# Designing a nanobody against a Sordariomycetes pheromone

The target is a pheromone from Sordariomycetes.

Target sequence: MAKLFAIILATVAAISGVQAQSCPGNARLCGSEIVNDYQCVERASLIFLTPVGNEPEDCIFPTNEFGEPQARGTACCAIGRCTPSGNSAICD

Starting nanobody (both chains numbered sequentially): QVQLVESGGGLVQPGRSLRLSCAASGYDIRDFSTAWYRQAPGKQRELVASIFSDGITGYADSVKGRFTISRDNGKNTVYLQMNSLKPEDTAVYYCNVGFGEYWGQGTQVTVSS

Folding the sequences together gives this model.
């Protein structure tokens, strides 16, 4: 119960803050990391960056210095083959 | 400190055009993607159009060919040009920055004969 109050007072601003909502900058991330782990971009937006015929979760998205995913440079793995590896995801 | 102000909504007849503006302050629109969402009564909010930080644009199928997203970096403003409006385009339109981080208050678009 005490943790709920601390979340409301301090973490609401932090959760909604710019830094908390950004993806890692200058990275290559699986769409699964972006949507499910970092939660920095909603899936519907990531679809616009995703090559036709692919699920965003299976693609590697480069991010710019501000953590924004880019369409340019996005490459897709086979289904289920995008593997997070810090800031340098791979297709395995 | 980040502020987004939408404007340009209104009541128009089918087939007419409107241009929505999203004036941003507190950041540079070139550094983050901007998207337009819309929400009709009783429906979930849906993504309409995006302009990404590198200038690439994307559109929902329901608006492709009729709507155009653009930006004026000198005015730090993103626009949604809406042509050939239909009654099904009636909604509150929101601009959004940083993939959900910041939202404007919305502007009502009503297309009615």

Every structure here is computed, and every gain, loss or tie is an estimate rather than a measurement.

## The CDR loops and the target's Phe66 and Gln70

Round 1. What does Asp31Trp/Gly58Phe do to the starting nanobody? Asp31 in CDR1 rests against the target's Phe66, while Gly58 in CDR2 only grazes its Phe48.

Prediction: Computed binding goes down. The variant has no reliable pose, so its contacts are unknown, though either large ring might crowd the interface.

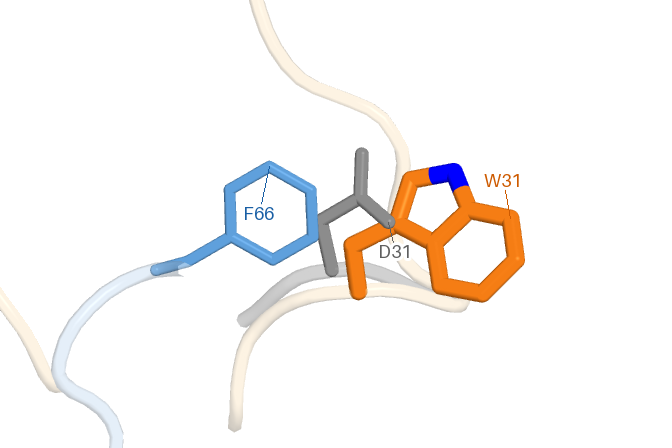
Asp31Trp beside the target's Phe66, overlaid on the earlier pose, with the old side chain gray, the new one orange and target residues blue. Here and below, any dashes link polar atoms that lie close in one sampled model; some don't hold up in repeat predictions, and the text doesn't count them.

Round 2. How does Asp31Leu/Glu101Leu compare? It replaces the same Asp31 and CDR3's Glu101, which has no lasting target contact.

Prediction: It ranks about level, and the starting design remains the running best. The pose shifts, with Leu31 against the target's Phe66 and Leu101 against its Ala20. Position 31 apparently does not need its charge.

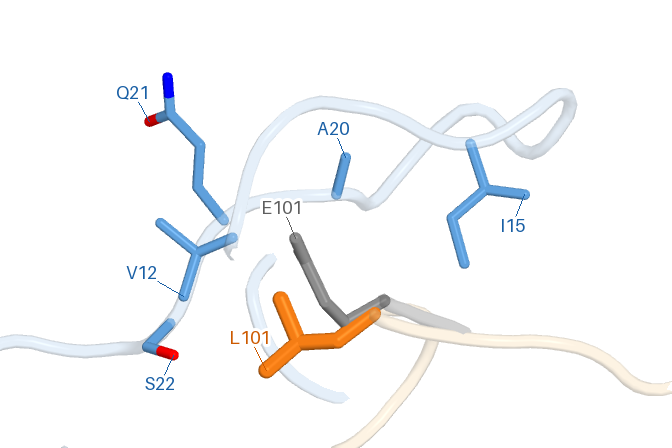
Glu101Leu near the target's Ala20, Gln21 and Ser22, with the old binder overlaid on the new pose.

Round 3. What follows from Ser53Ile/Asp54Arg in CDR2? Ser53 hydrogen-bonds to the target's Asn64 and Gln70, and Asp54 brushes its Gln70, Ala71 and Arg72.

Prediction: The calculation disfavors the pair and finds no dependable pose. Isoleucine's side chain cannot hydrogen-bond, and arginine may be repelled by the target's Arg72.

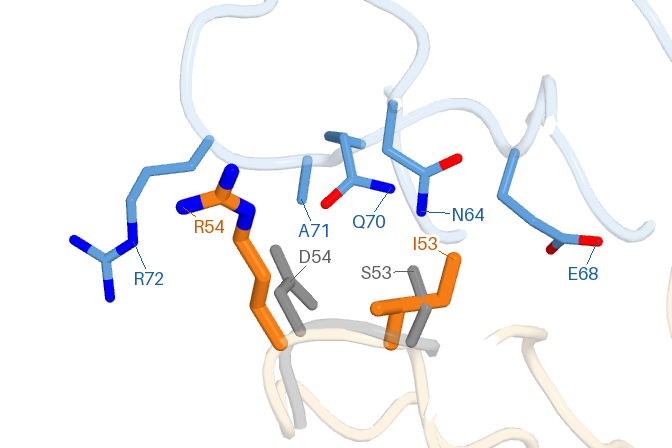
Ser53Ile/Asp54Arg near the target's Asn64, Gln70 and Arg72, overlaid on the earlier pose.

Round 4. And Ser53Asn/Tyr59Ile? This swaps the same hydrogen-bonding serine for an amide and changes CDR2's Tyr59, which skims the target's Phe48.

Prediction: The modelled interaction gets weaker, and the pose is uncertain. Polarity alone may not suffice at position 53, though Ile59 could also be responsible.

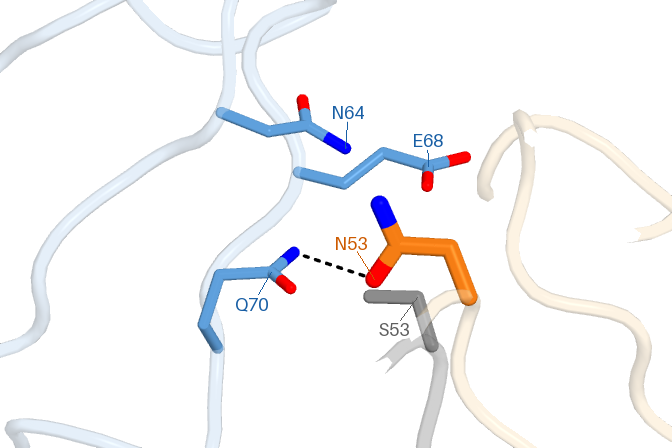
Ser53Asn with the target's Asn64, Glu68 and Gln70.

## The Phe48–Leu49 helix and the Val41 side

Round 5. Where does Ile56Tyr/Tyr102Lys rank? Ile56 in CDR2 just reaches the target's Ala71, and Tyr102 in CDR3 makes no consistent contact.

Prediction: It ranks better and becomes the running best, so both mutations carry forward. In a shifted pose, Tyr56 lies against the target's Leu49 and Ala71, and the binder's Asp54 settles onto Gln70. Lys102 makes no lasting contact. The ring plausibly covers more nonpolar surface, although its effect is not isolated.

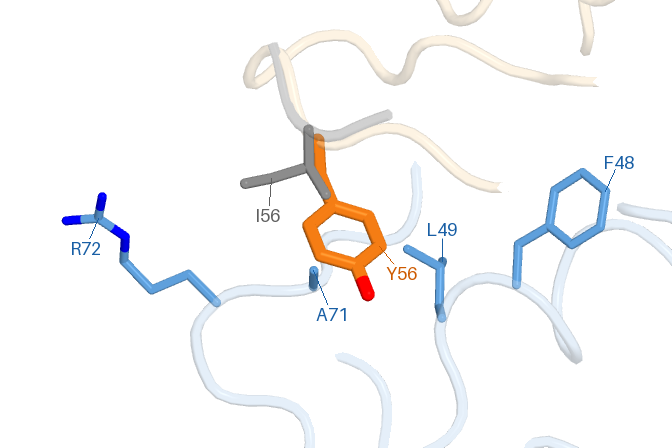
Ile56Tyr among the target's Phe48, Leu49, Ala71 and Arg72.

Round 6. What happens with Gly58Ile/Phe99Leu? Gly58 lies at the fringe of the target's Phe48, and CDR3's Phe99 presses against its Val41 and Glu68.

Prediction: Computed binding goes down sharply, with no trustworthy pose. Position 58 may lack room for a branched side chain, or leucine may fit poorly at 99.

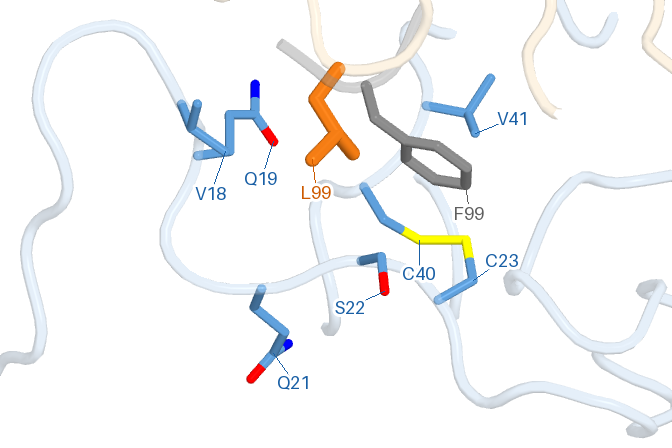
Phe99Leu near the target's Ser22, Cys40 and Val41, overlaid on the earlier pose.

Round 7. How does Asp31Phe/Tyr56Ile fare? Asp31 touches the target's Phe66, and Tyr56 covers its Leu49 and Ala71.

Prediction: The variant ranks worse and cannot be placed reliably. That fits a useful role for Tyr56, but a ring at 31 also featured in round 1's decline.

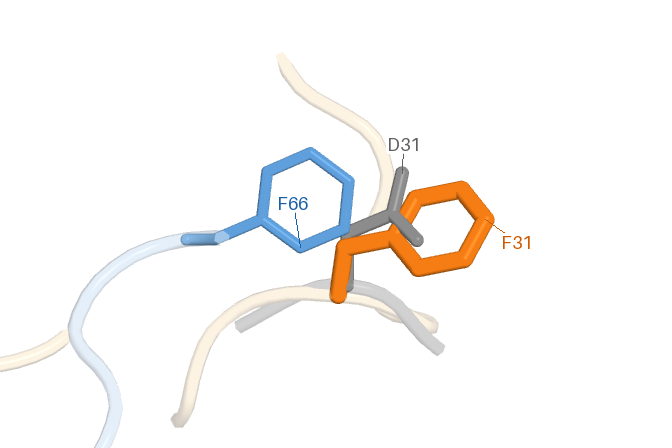
Asp31Phe beside the target's Phe66.

## The target's Asn64–Gln70 stretch

Round 8. What is the effect of Ser53Asp/Tyr59His? Ser53 still hydrogen-bonds to the target's Asn64 and Gln70, while Tyr59 has only glancing contact with its Phe48.

Prediction: The pair is strongly disfavored by the calculation, and no clear pose emerges. With isoleucine, asparagine and aspartate all in losing pairs, position 53 seems to suit a small hydroxyl side chain.

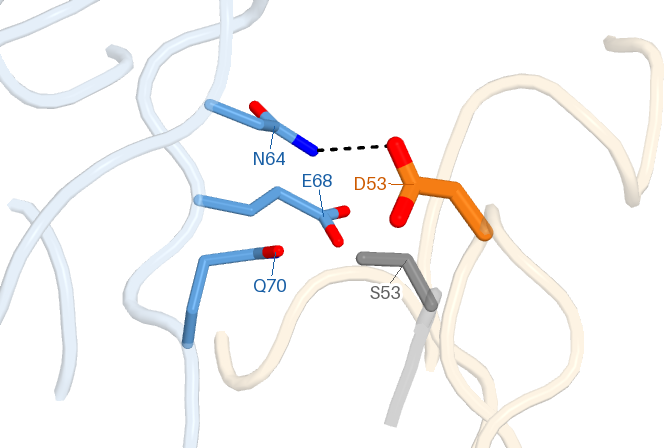
Ser53Asp with the target's Asn64, Glu68 and Gln70.

Round 9. What about Ser33Thr/Phe99Gly? CDR1's Ser33 hydrogen-bonds to the target's Glu68 through backbone and side chain, and Phe99 leans on its Val41 and Glu68.

Prediction: The modelled interaction gets much weaker, without a credible pose. Glycine removes the side-chain contact and may loosen CDR3, while threonine's branch may disturb the bonding to Glu68.

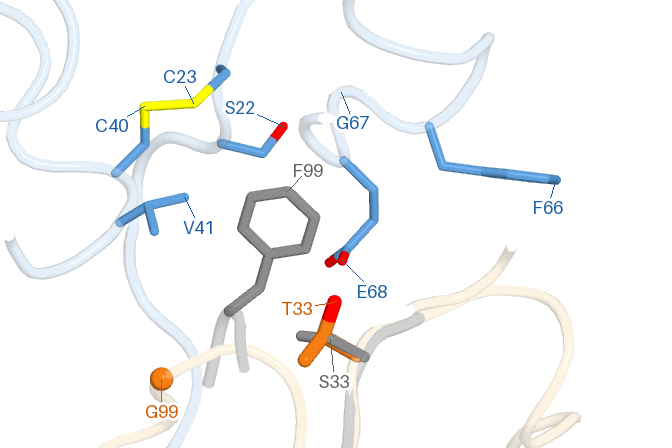
Ser33Thr/Phe99Gly near the target's Val41, Phe66 and Glu68, overlaid on the earlier pose.

Round 10. Does Asp31Ser/Tyr59Ser change anything? Asp31 meets the target's Phe66, and Tyr59 grazes its Phe48.

Prediction: Computed binding is essentially unchanged, and the running best stays. Each serine keeps its predecessor's contact, although the binder's Phe32 loses the target's Phe66 and Asp54 no longer rests on Gln70. Neither original side chain appears essential.

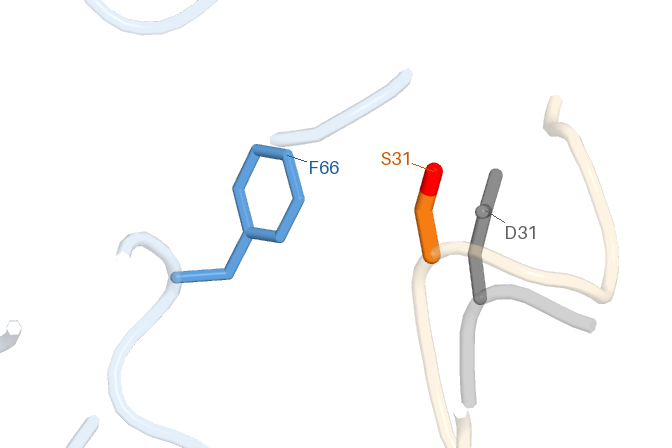
Ser replacing Asp31 beside the target's Phe66.

Round 11. How does Tyr59Phe/Phe99Leu rank? It removes the hydroxyl from Tyr59, near the target's Phe48, and replaces the ring lying against its Val41 and Glu68.

Prediction: It ranks far worse, with an unresolved pose. Leu99 is the likelier cause, since it also appeared in round 6 and position 59 tolerated serine.

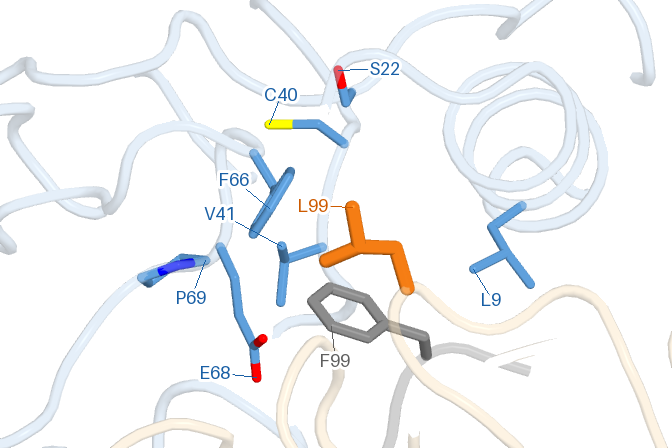
Phe99Leu near the target's Val41, Phe66, Glu68 and Pro69.

Round 12. What does Phe32His/Ser33Asn do in CDR1? Phe32 sits against the target's Phe66 and Glu68, and Ser33 hydrogen-bonds to that glutamate.

Prediction: Computed binding goes up substantially, and both mutations join the running best. His32 keeps the ring contacts and adds a hydrogen bond to Glu68. Asn33 retains its backbone bond to Glu68 and now hydrogen-bonds to the target's Gln70 and Pro69 backbone.

Further hydrogen bonds form from the binder's backbone, at Asp31 to the target's Asn64 and at Ser53 and Asp54 to its Gln70. The pair probably succeeds by matching this loop's polar groups without giving up packing.

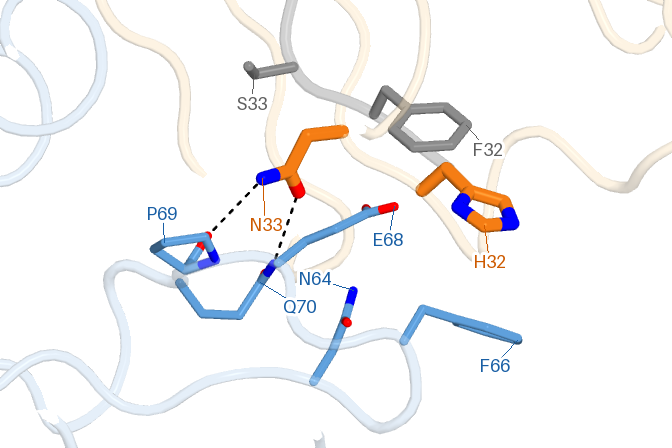
Phe32His/Ser33Asn with the target's Asn64, Phe66, Glu68, Pro69 and Gln70.

## CDR2 between Phe48 and Arg72 of the target

Round 13. What comes of Ser50Phe/Gly58Val in CDR2? Ser50 lies against the target's Phe48, which Gly58 only brushes.

Prediction: The modelled interaction gets weaker, so the pair is dropped. Phe50 contacts the target's Phe48 and Leu49, Val58 meets Phe48, and the binder's Phe52 gains Gln70 and Ala71.

However, the pose shifts. Asp31 loses its backbone bond to the target's Asn64 and approaches the like-charged Glu65, while framework Tyr37 and Leu47 lose their packing against its Glu42 and Ala44, respectively. The added bulk seems to buy local contact at the expense of overall fit.

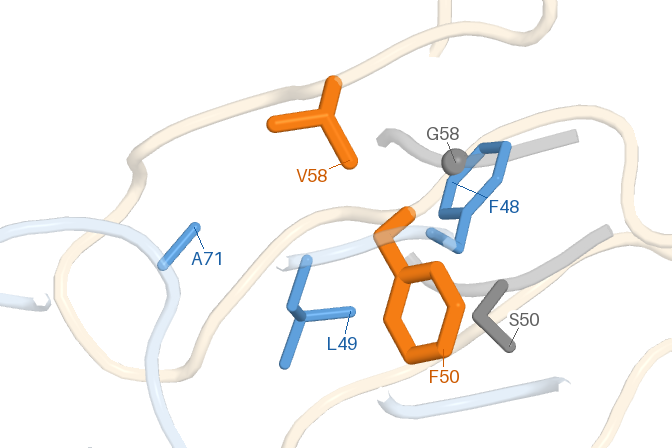
Ser50Phe/Gly58Val with the target's Phe48, Leu49 and Ala71.

Round 14. How does Asn33Leu/Tyr56Pro compare? Asn33 hydrogen-bonds to the target's Glu68, Pro69 and Gln70, and Tyr56 rests on its Leu49 and Ala71.

Prediction: The calculation heavily disfavors it and yields no reliable pose. Leucine cannot make the amide's hydrogen bonds, and proline removes the aromatic ring and may distort CDR2.

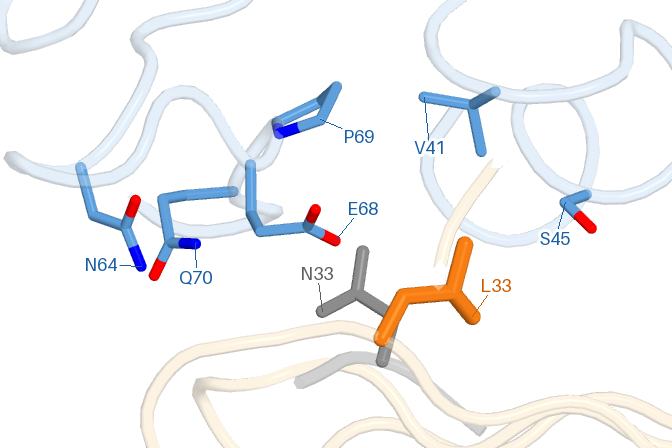
Asn33Leu near the target's Asn64, Glu68, Pro69 and Gln70.

Round 15. And Asp54Leu/Gly100Ala? Asp54 now lies against the target's Gln70, bonds to it through its own backbone, and hydrogen-bonds to the backbone of Ala71 and Arg72. CDR3's Gly100 has no persistent contact.

Prediction: Computed binding goes down steeply, leaving the pose in doubt. Losing the carboxylate's hydrogen bonds is a plausible cause, though alanine might also restrict CDR3.

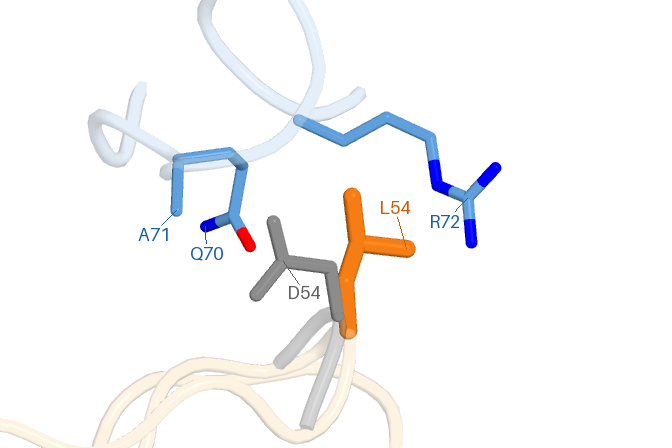
Asp54Leu near the target's Gln70, Ala71 and Arg72, overlaid on the earlier pose.

## CDR3 and the target's Ala20 and Glu68

Round 16. What is the result of Phe99Asp/Glu101Gln? In the running best, Phe99 touches the target's Ser22 and Phe66, while Glu101 has no regular partner.

Prediction: The pair is favored by the calculation and becomes the running best. Gln101 hydrogen-bonds to the backbone of the target's Ala20, which may explain the gain. Asp99 contacts its Val41 and Glu68, despite sharing the glutamate's charge. The contacts do not explain why aspartate is accepted where leucine and glycine accompanied large losses, although those were tried before CDR1 changed.

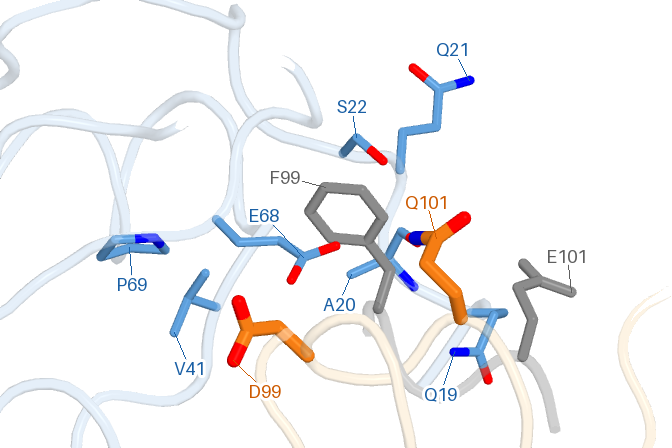
Phe99Asp/Glu101Gln with the target's Ala20, Ser22, Val41 and Glu68.

Round 17. What does Gly98Asn/Gln101Ser do in CDR3? Gly98 skims the target's Glu68, and Gln101 bonds to its Ala20 backbone.

Prediction: It ranks worse and is not kept. Asn98 rests against Glu68, and the binder's Asp99 is no longer close to that charge, but Ser101 has no lasting contact. Serine is probably too short to reach Ala20, though Asn98 may share the blame.

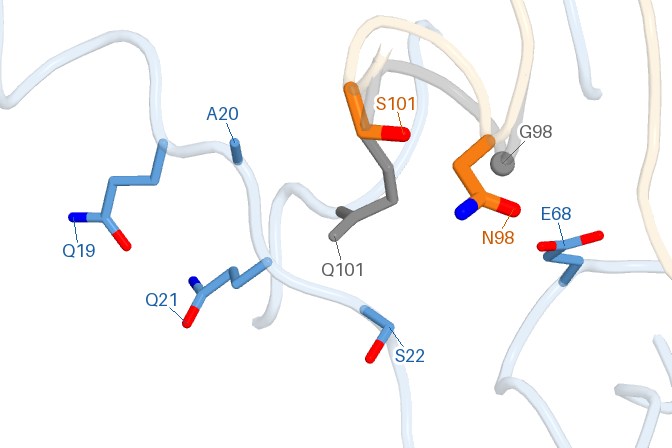
Gly98Asn/Gln101Ser with the target's Ala20, Gln21, Ser22 and Glu68.

## What this target wants from a binder

The overall best design comes from round 16 and carries Phe32His/Ser33Asn/Ile56Tyr/Phe99Asp/Glu101Gln/Tyr102Lys. It ranks far better than the start, and its interface is predicted with confidence.

Final sequence: QVQLVESGGGLVQPGRSLRLSCAASGYDIRDHNTAWYRQAPGKQRELVASIFSDGYTGYADSVKGRFTISRDNGKNTVYLQMNSLKPEDTAVYYCNVGDGQKWGQGTQVTVSS

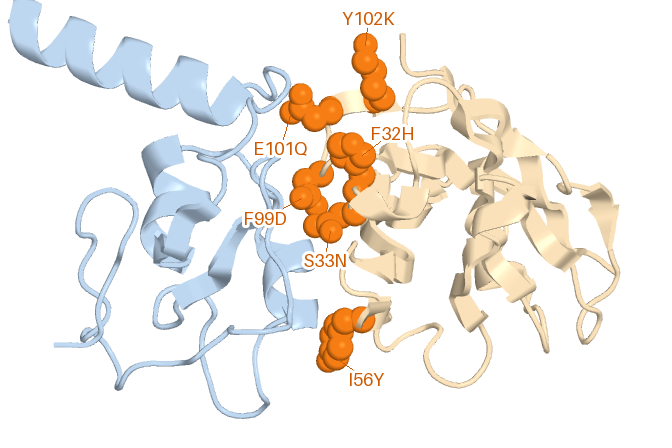
The whole final complex, with the target pale blue, the binder pale orange and side chains that differ from the start as orange spheres.

Along the target's Asn64–Arg72 loop, the predictions favor hydrogen-bonding side chains: a polar ring at His32, an amide at Asn33, a small hydroxyl at Ser53 and a carboxylate at Asp54. Over its Ala44–Leu49 helix, they favor nonpolar contact from the binder's Leu47, Phe52 and Tyr56, with positions 50 and 58 kept small. Framework Tyr37 hydrogen-bonds to the target's Glu42, and Gln101 is long enough to reach its Ala20 backbone. Asp99 belongs to a favored pair, but its own value is unclear.

The predictions argue against large rings at binder position 31, replacing Ser53, nonpolar side chains at 33 or 54, bulk at 50 or 58, and leucine or glycine at 99. Because every round changes a pair of residues, these single-position preferences remain inferences.